Target, a DUF5839 family protein from Marinococcus (possibly a single domain of it): MKTNNTIAAYHIFRRDENGAPVLNTNRLYHWNIPKRLREEPIQPGDIVQVPTKKGRRSVLVMKVFREDIEETGREYKKVIKVLERAPETNPQES

Starting design, a 90-residue minibinder: DVLINATFTFSFKGSDKILEALSKLKGTTQTFKDKKGKEVTFNMGINPELVKAKNPLDSLVMVKVSVKISKKLVKEAKEFIEKLLKKKLQ

Predicted starting complex, target first:
Amino acid sequence: MKTNNTIAAYHIFRRDENGAPVLNTNRLYHWNIPKRLREEPIQPGDIVQVPTKKGRRSVLVMKVFREDIEETGREYKKVIKVLERAPETNPQES
Amino acid sequence: DVLINATFTFSFKGSDKILEALSKLKGTTQTFKDKKGKEVTFNMGINPELVKAKNPLDSLVMVKVSVKISKKLVKEAKEFIEKLLKKKLQ
């Protein structure tokens, strides 16, 4: 079974006075999820560190999915590390 | 049919007003009809959060939804939930 290998994320423009992220929503960008980060899967709402042309930046993950990179031929730069995990929802237990 | 806990995440443009409206869905019981016309009922766990944007008109509400539902119905439930949430945004 194949795992998710791609995130779509917005750049974090700044943090507000409470430390909450303020997003730059002009464009949604993509990065590859390296295998070492797949054991505890990245989820939407996580904040991760990514490489960019201007250096390492923080992004807020909007989507996590699998792209068949062999069919598309796309090569995304890899997520460096998870910085913050999104708060959990309290699902009703079985 | 095996029941599982499924979690979905959605995002929408929205503000505090939308956040409040979606929060009212927490713990509610929802019903939809599956592809065979059978009624399916589930309890809705929902956690909406406001995320600000540089342009305030682009602020987002990120919504994590948790349900306990038959594994076979996960896709149909996700589709129903997304439609339900979009209706609340109008």

The target site comprises strand residues F13, D16, P21–L23, G45 and L60–M62, together with loop residues T25, Q43, P44 and A86–P91. The starting binder meets it mainly through strands 3 and 4 and the loop between them. Nothing here was measured: all structures and binding effects are computational predictions. Each mutant is built on and compared with the reference, the best design up to that point.

## Mutant 1: E49Q/M62V

Binder E49 (strand 3) grazes target P87, while binder M62 (strand 4) rests against target P44, L60 and M62. The mutant is predicted to bind worse. Q49 sits closer against P87 and binder S66 gains a hydrogen bond to target T89, but V62 makes no steady contact. Valine is probably too short to reach the hydrophobic patch.

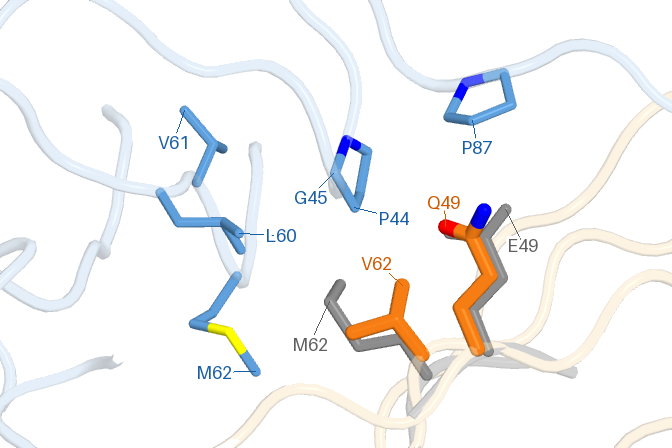
M62V and E49Q near target P44, L60, M62 and P87, with old side chains gray, new ones orange and target residues blue. In every panel, a dashed line is a polar contact in that particular model; the discussion ignores those that don't recur across predictions.

## Mutant 2: D58A/S70K

Both binder positions lie in loops: D58 hydrogen-bonds to target T25, and S70 has no lasting contact. By the model, this mutant is far less likely to bind, and it cannot be placed with confidence. Alanine's inability to make that hydrogen bond is a plausible cause, though S70K may contribute.

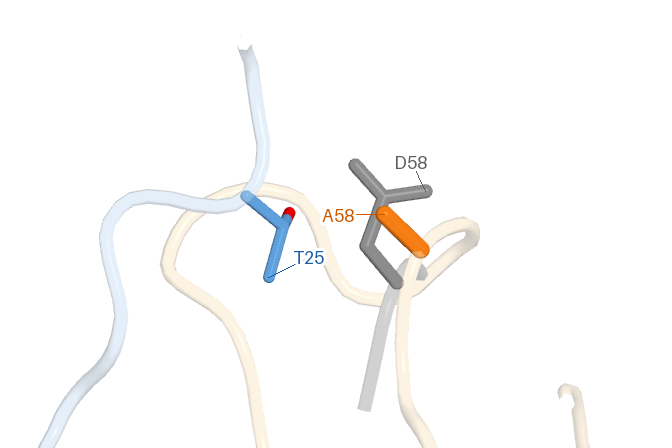
D58A beside target T25.

## Mutant 3: N47K/K64V

Binder N47 (strand 3) and K64 (strand 4) both lie against target T89, and K64 also hydrogen-bonds to the backbone of target P87. The pair ranks far worse, with no reliable binding geometry. Valine lacks lysine's reach and amino group, which may loosen the hold on this target loop.

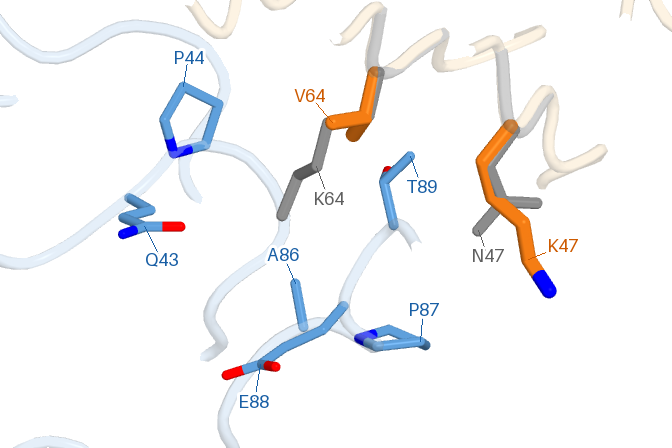
K64V and N47K near target P87, E88 and T89, with the mutant laid onto the reference pose.

## Mutant 4: N43Y/K64N

Binder N43 (strand 3) only brushes target Q92, whereas binder K64 contacts target P87 and T89. Predicted binding is weaker. Y43 finds no steady partner, and N64 keeps the hydrogen bond to the P87 backbone but loses T89. That bond alone may not substitute for lysine's length and charge.

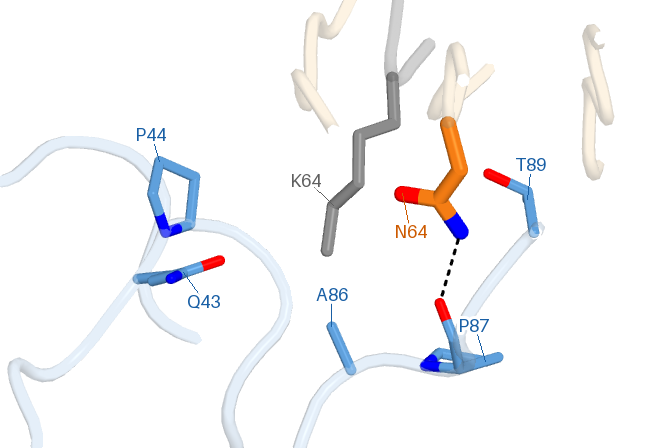
K64N near target A86, P87 and T89.

## Mutant 5: A53V/L60K

Binder loop residue A53 lightly touches target V22, L23 and T25, and binder L60 (strand 4) lies against target Y10 and M62. This mutant is predicted to bind much worse, and its position on the target is uncertain. Lysine would bring a charge to a hydrophobic contact, and valine may crowd the loop.

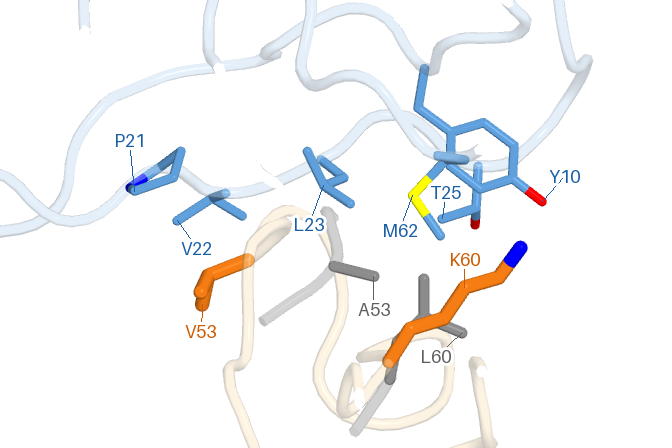
A53V and L60K near target Y10, V22, L23, T25 and M62, with the mutant superposed on the reference pose.

## Mutant 6: N47L/K54F

Binder N47 contacts target T89. Binder loop residue K54 leans on target F13 and shares a backbone hydrogen bond with target L23. The mutant ranks far worse and yields no dependable complex. A bulky ring at 54 might disturb the backbone pairing, but the two replacements cannot be separated.

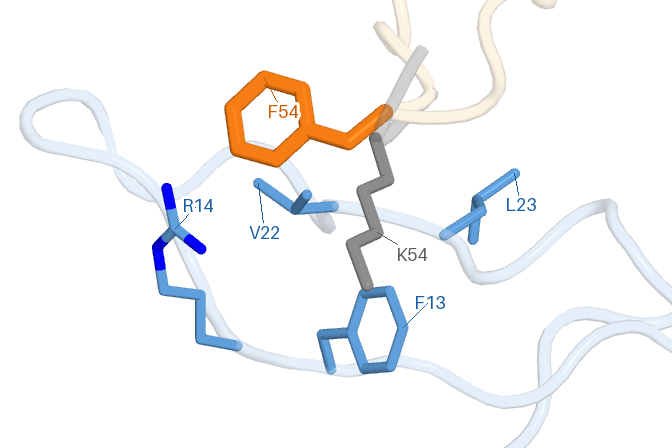
K54F near target F13, V22 and L23.

## Mutant 7: E49D/M62Y

Binder E49 skims target P87, and binder M62 covers target P44, L60 and M62. Binding is far less likely, by the model, which settles on no trustworthy arrangement. Tyrosine's rigid ring may fit poorly where flexible methionine lies, and aspartate shortens the reach at 49.

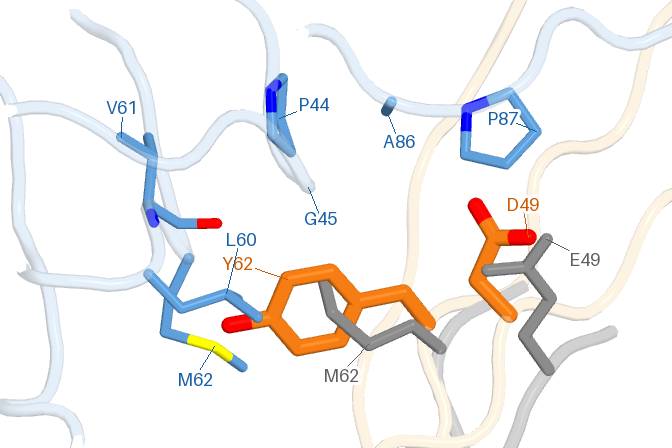
M62Y and E49D near target P44, L60, M62 and P87, with the mutant laid onto the reference pose.

## Mutant 8: I46S/E49R

On binder strand 3, I46 has no steady contact and E49 only a marginal one with target P87. The mutant is predicted to bind more tightly and becomes the reference. R49 lies along P87 and hydrogen-bonds to the backbone of target G45, while S46 grazes target T89. Binder N47 gains a hydrogen bond to the target E88 backbone, although binder L60 loses target Y10 and binder M62 loses target P44. Arginine probably helps by pairing a long nonpolar stem with a hydrogen-bond donor, but serine's share is unknown.

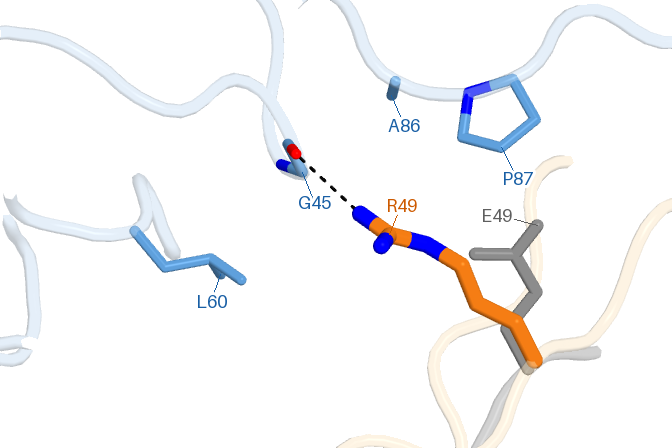
E49R near target G45 and P87.

## Mutant 9: N47D/K68R

Binder N47 now bonds to the target E88 backbone and touches target T89, while binder K68 (strand 4) has no regular partner. The ranking is essentially unchanged, and the reference stays. D47 keeps T89 but loses the hydrogen bond, and R68 adds no contact. Binder K64 loses a bond to target Q43, while binder L60 and M62 regain target Y10 and P44. These shifts may offset one another.

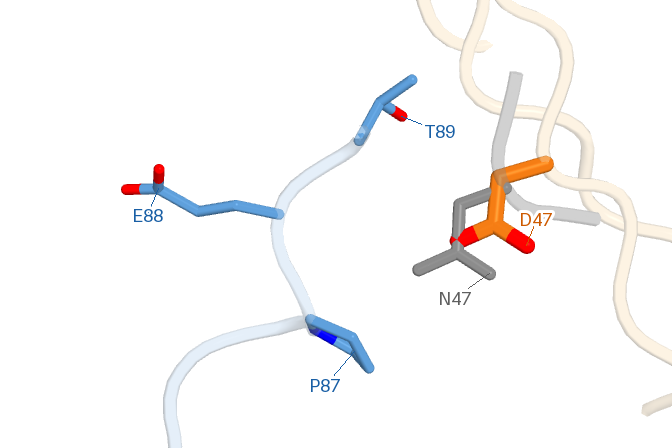
N47D beside target P87, E88 and T89.

## Mutant 10: K54A/K64R

Binder K54 contacts target F13 and L23. Binder K64 hydrogen-bonds to target Q43, forms a salt bridge with target E88 and touches target T89. The mutant is predicted to bind more weakly. A54 preserves both contacts and binder M62 regains target P44, but R64 engages only Q43. The loss of E88 and T89 suggests that shape matters at 64 as well as charge.

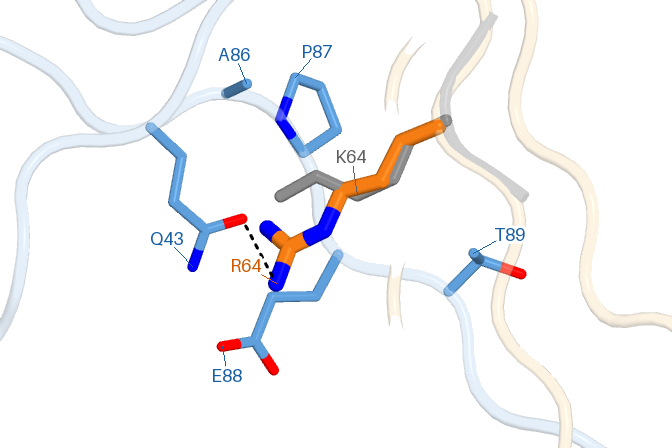
K64R near target Q43, E88 and T89.

## Mutant 11: G45I/K52L

Binder G45 (strand 3) brushes target T89 and N90. Binder loop residue K52 forms a salt bridge with target D16, touches target V22 and pairs with the target L23 backbone. The result ranks worse. I45 adds contact with target T89 and P91, and L52 retains V22 and L23 but cannot form the salt bridge. Either the lost charge or the new bulk at 45 could be responsible.

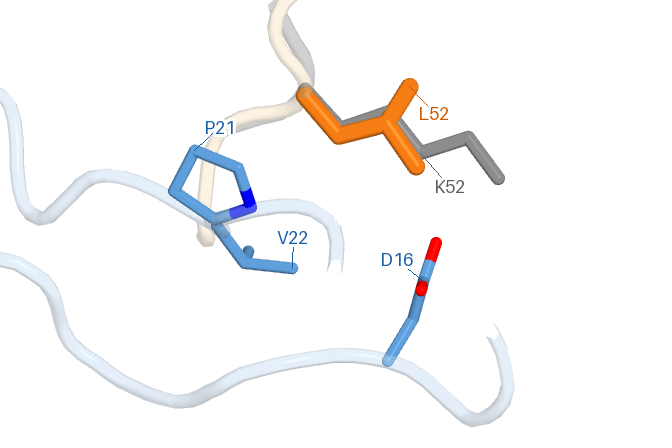
K52L near target D16, P21 and V22.

## Mutant 12: V2P/G27L

Neither binder V2 (loop) nor G27 (strand 2) touches the target consistently. By the model, the mutant is more likely to bind, and it takes over as the reference. P2 and L27 make no steady contact either, so the interface does not explain the gain. Both replacements restrict backbone motion and might stabilize the binder's fold.

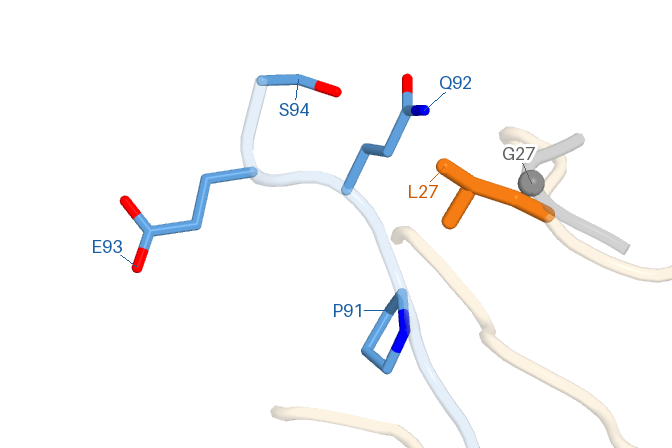
G27L with target P91, Q92, E93 and S94.

## Mutant 13: L27I/L60T

Binder L27 has no persistent contact, and binder L60 rests on target M62. The model predicts worse binding. I27 reaches target Q92 and binder K52 regains target V22, but T60 loses its hold on the target. Threonine is probably too short and polar for the methionine surface.

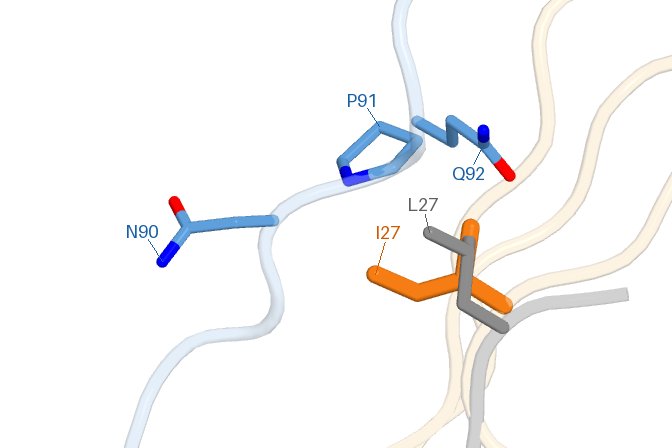
L27I near target N90, P91 and Q92.

## Mutant 14: K52A/D58N

Binder K52 pairs with target D16 and the target L23 backbone, and binder D58 touches and hydrogen-bonds to target T25. This mutant is predicted to bind far more weakly, with no well-defined placement. Both charges disappear from the same binder loop. Alanine cannot bridge to D16, and asparagine may be a poorer acceptor for T25.

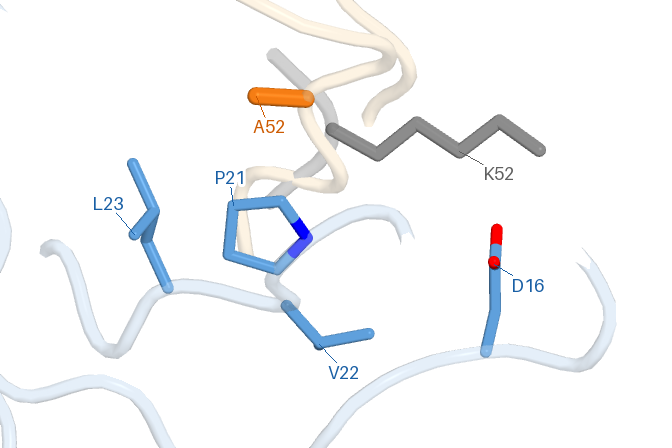
K52A near target D16, V22 and L23.

## Mutant 15: N47F/V74I

Binder N47 contacts target E88 and T89 and bonds to the E88 backbone, while binder V74 (helix 2) has no steady contact. The mutant ranks better and is the new reference. F47 lies against target P87 and E88, and I74 stays off the interface. Binder T7, K26 and N43 gain contacts with target Q43, T89 and P91, respectively. Binder K52 loses its salt bridge, and binder K64 and S66 lose their links to target T89. An aromatic face plausibly suits the proline ring, although V74I may also contribute.

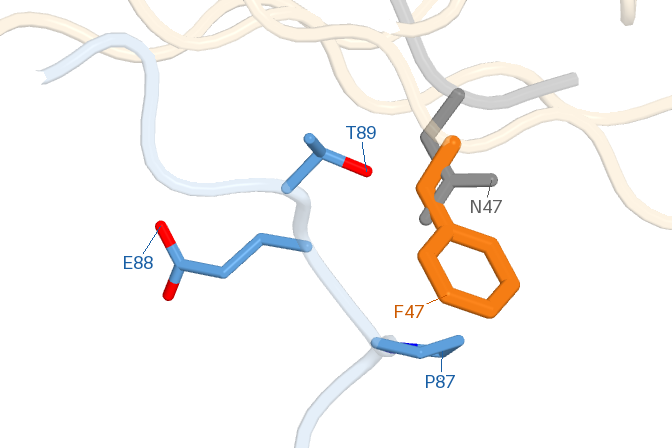
N47F beside target P87, E88 and T89.

## Mutant 16: R49M/K64V

Binder R49 holds target G45 and P87. Binder K64 hydrogen-bonds to target Q43 and the A86 backbone and forms a salt bridge with target E88. Predicted binding is much worse. M49 only skims target G45 and P87, and V64 only skims target P44 and T89. Binder T7, K26 and S46 also lose contacts, while binder K52, M62 and S66 recover earlier ones. Neither new side chain can donate a hydrogen bond, which likely explains the decline.

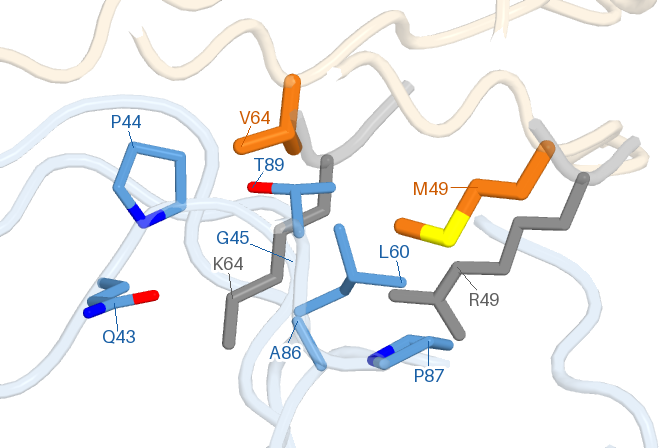
K64V and R49M near target Q43, G45, A86 and P87.

## Mutant 17: R49K/M62D

Binder R49 bonds to the target G45 backbone and contacts target P87, and binder M62 lies over target G45, L60 and M62. The mutant is far less likely to bind, by the model, and no convincing complex emerges. Aspartate would put a charge on the hydrophobic patch, possibly masking whether lysine can stand in for arginine.

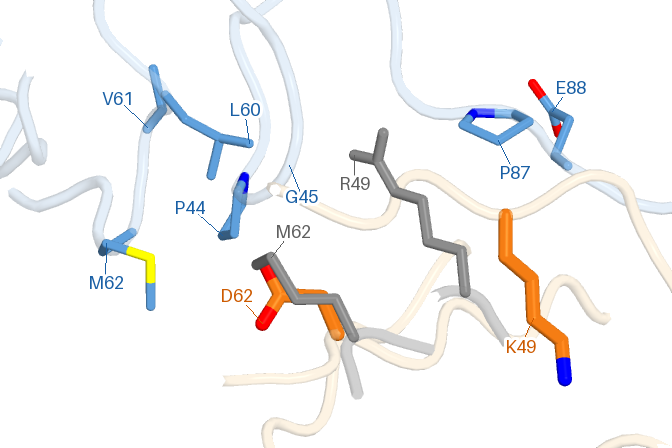
R49K and M62D near target G45, L60, M62 and P87, with the mutant superposed on the reference pose.

## Final design

The best design is mutant 15, which carries V2P/G27L/I46S/N47F/E49R/V74I: DPLINATFTFSFKGSDKILEALSKLKLTTQTFKDKKGKEVTFNMGSFPRLVKAKNPLDSLVMVKVSVKISKKLIKEAKEFIEKLLKKKLQ

It ranks far better than the start, and its predicted interface is confident. In this complex, binder L27 lies against target T89 and P91, and binder S46 joins T89 through a backbone hydrogen bond.

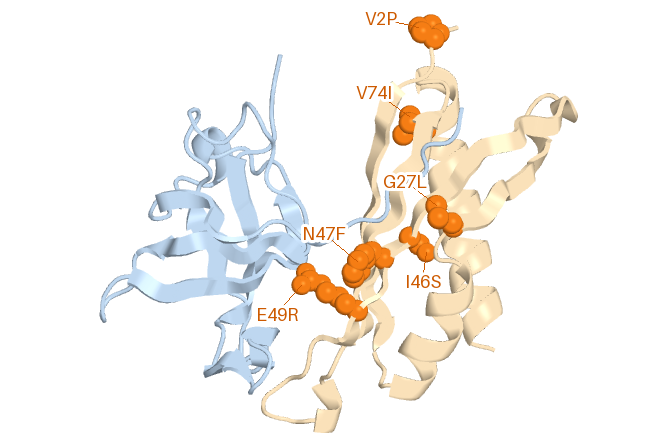
The whole final complex, with the target pale blue, the binder pale orange and side chains that differ from the start as orange spheres.

## What the predictions favor

Because replacements come in pairs, preferences at single positions remain inferences. Against the target patch around G45, L60 and M62, the predictions favor leucine at binder 60 and methionine at binder 62. Every mutant with a shorter, charged or aromatic residue at either position ranks worse.

Around target Q43–G45 and A86–E88, they favor long hydrogen-bond donors: arginine at binder 49 and lysine at binder 64, where valine, asparagine and even arginine appear only in poorer mutants. Phenylalanine at binder 47 suits target P87, although the mutant with leucine there fares badly.

Near target L23 and T25, the favored designs keep the backbone hydrogen bonds of binder K52 and K54 and an aspartate at binder 58. The salt bridge to target D16 seems dispensable, since the final design lacks it. The changes to avoid are neutralizing this binder loop, placing charge on the hydrophobic patch and exchanging the long donors for nonpolar side chains.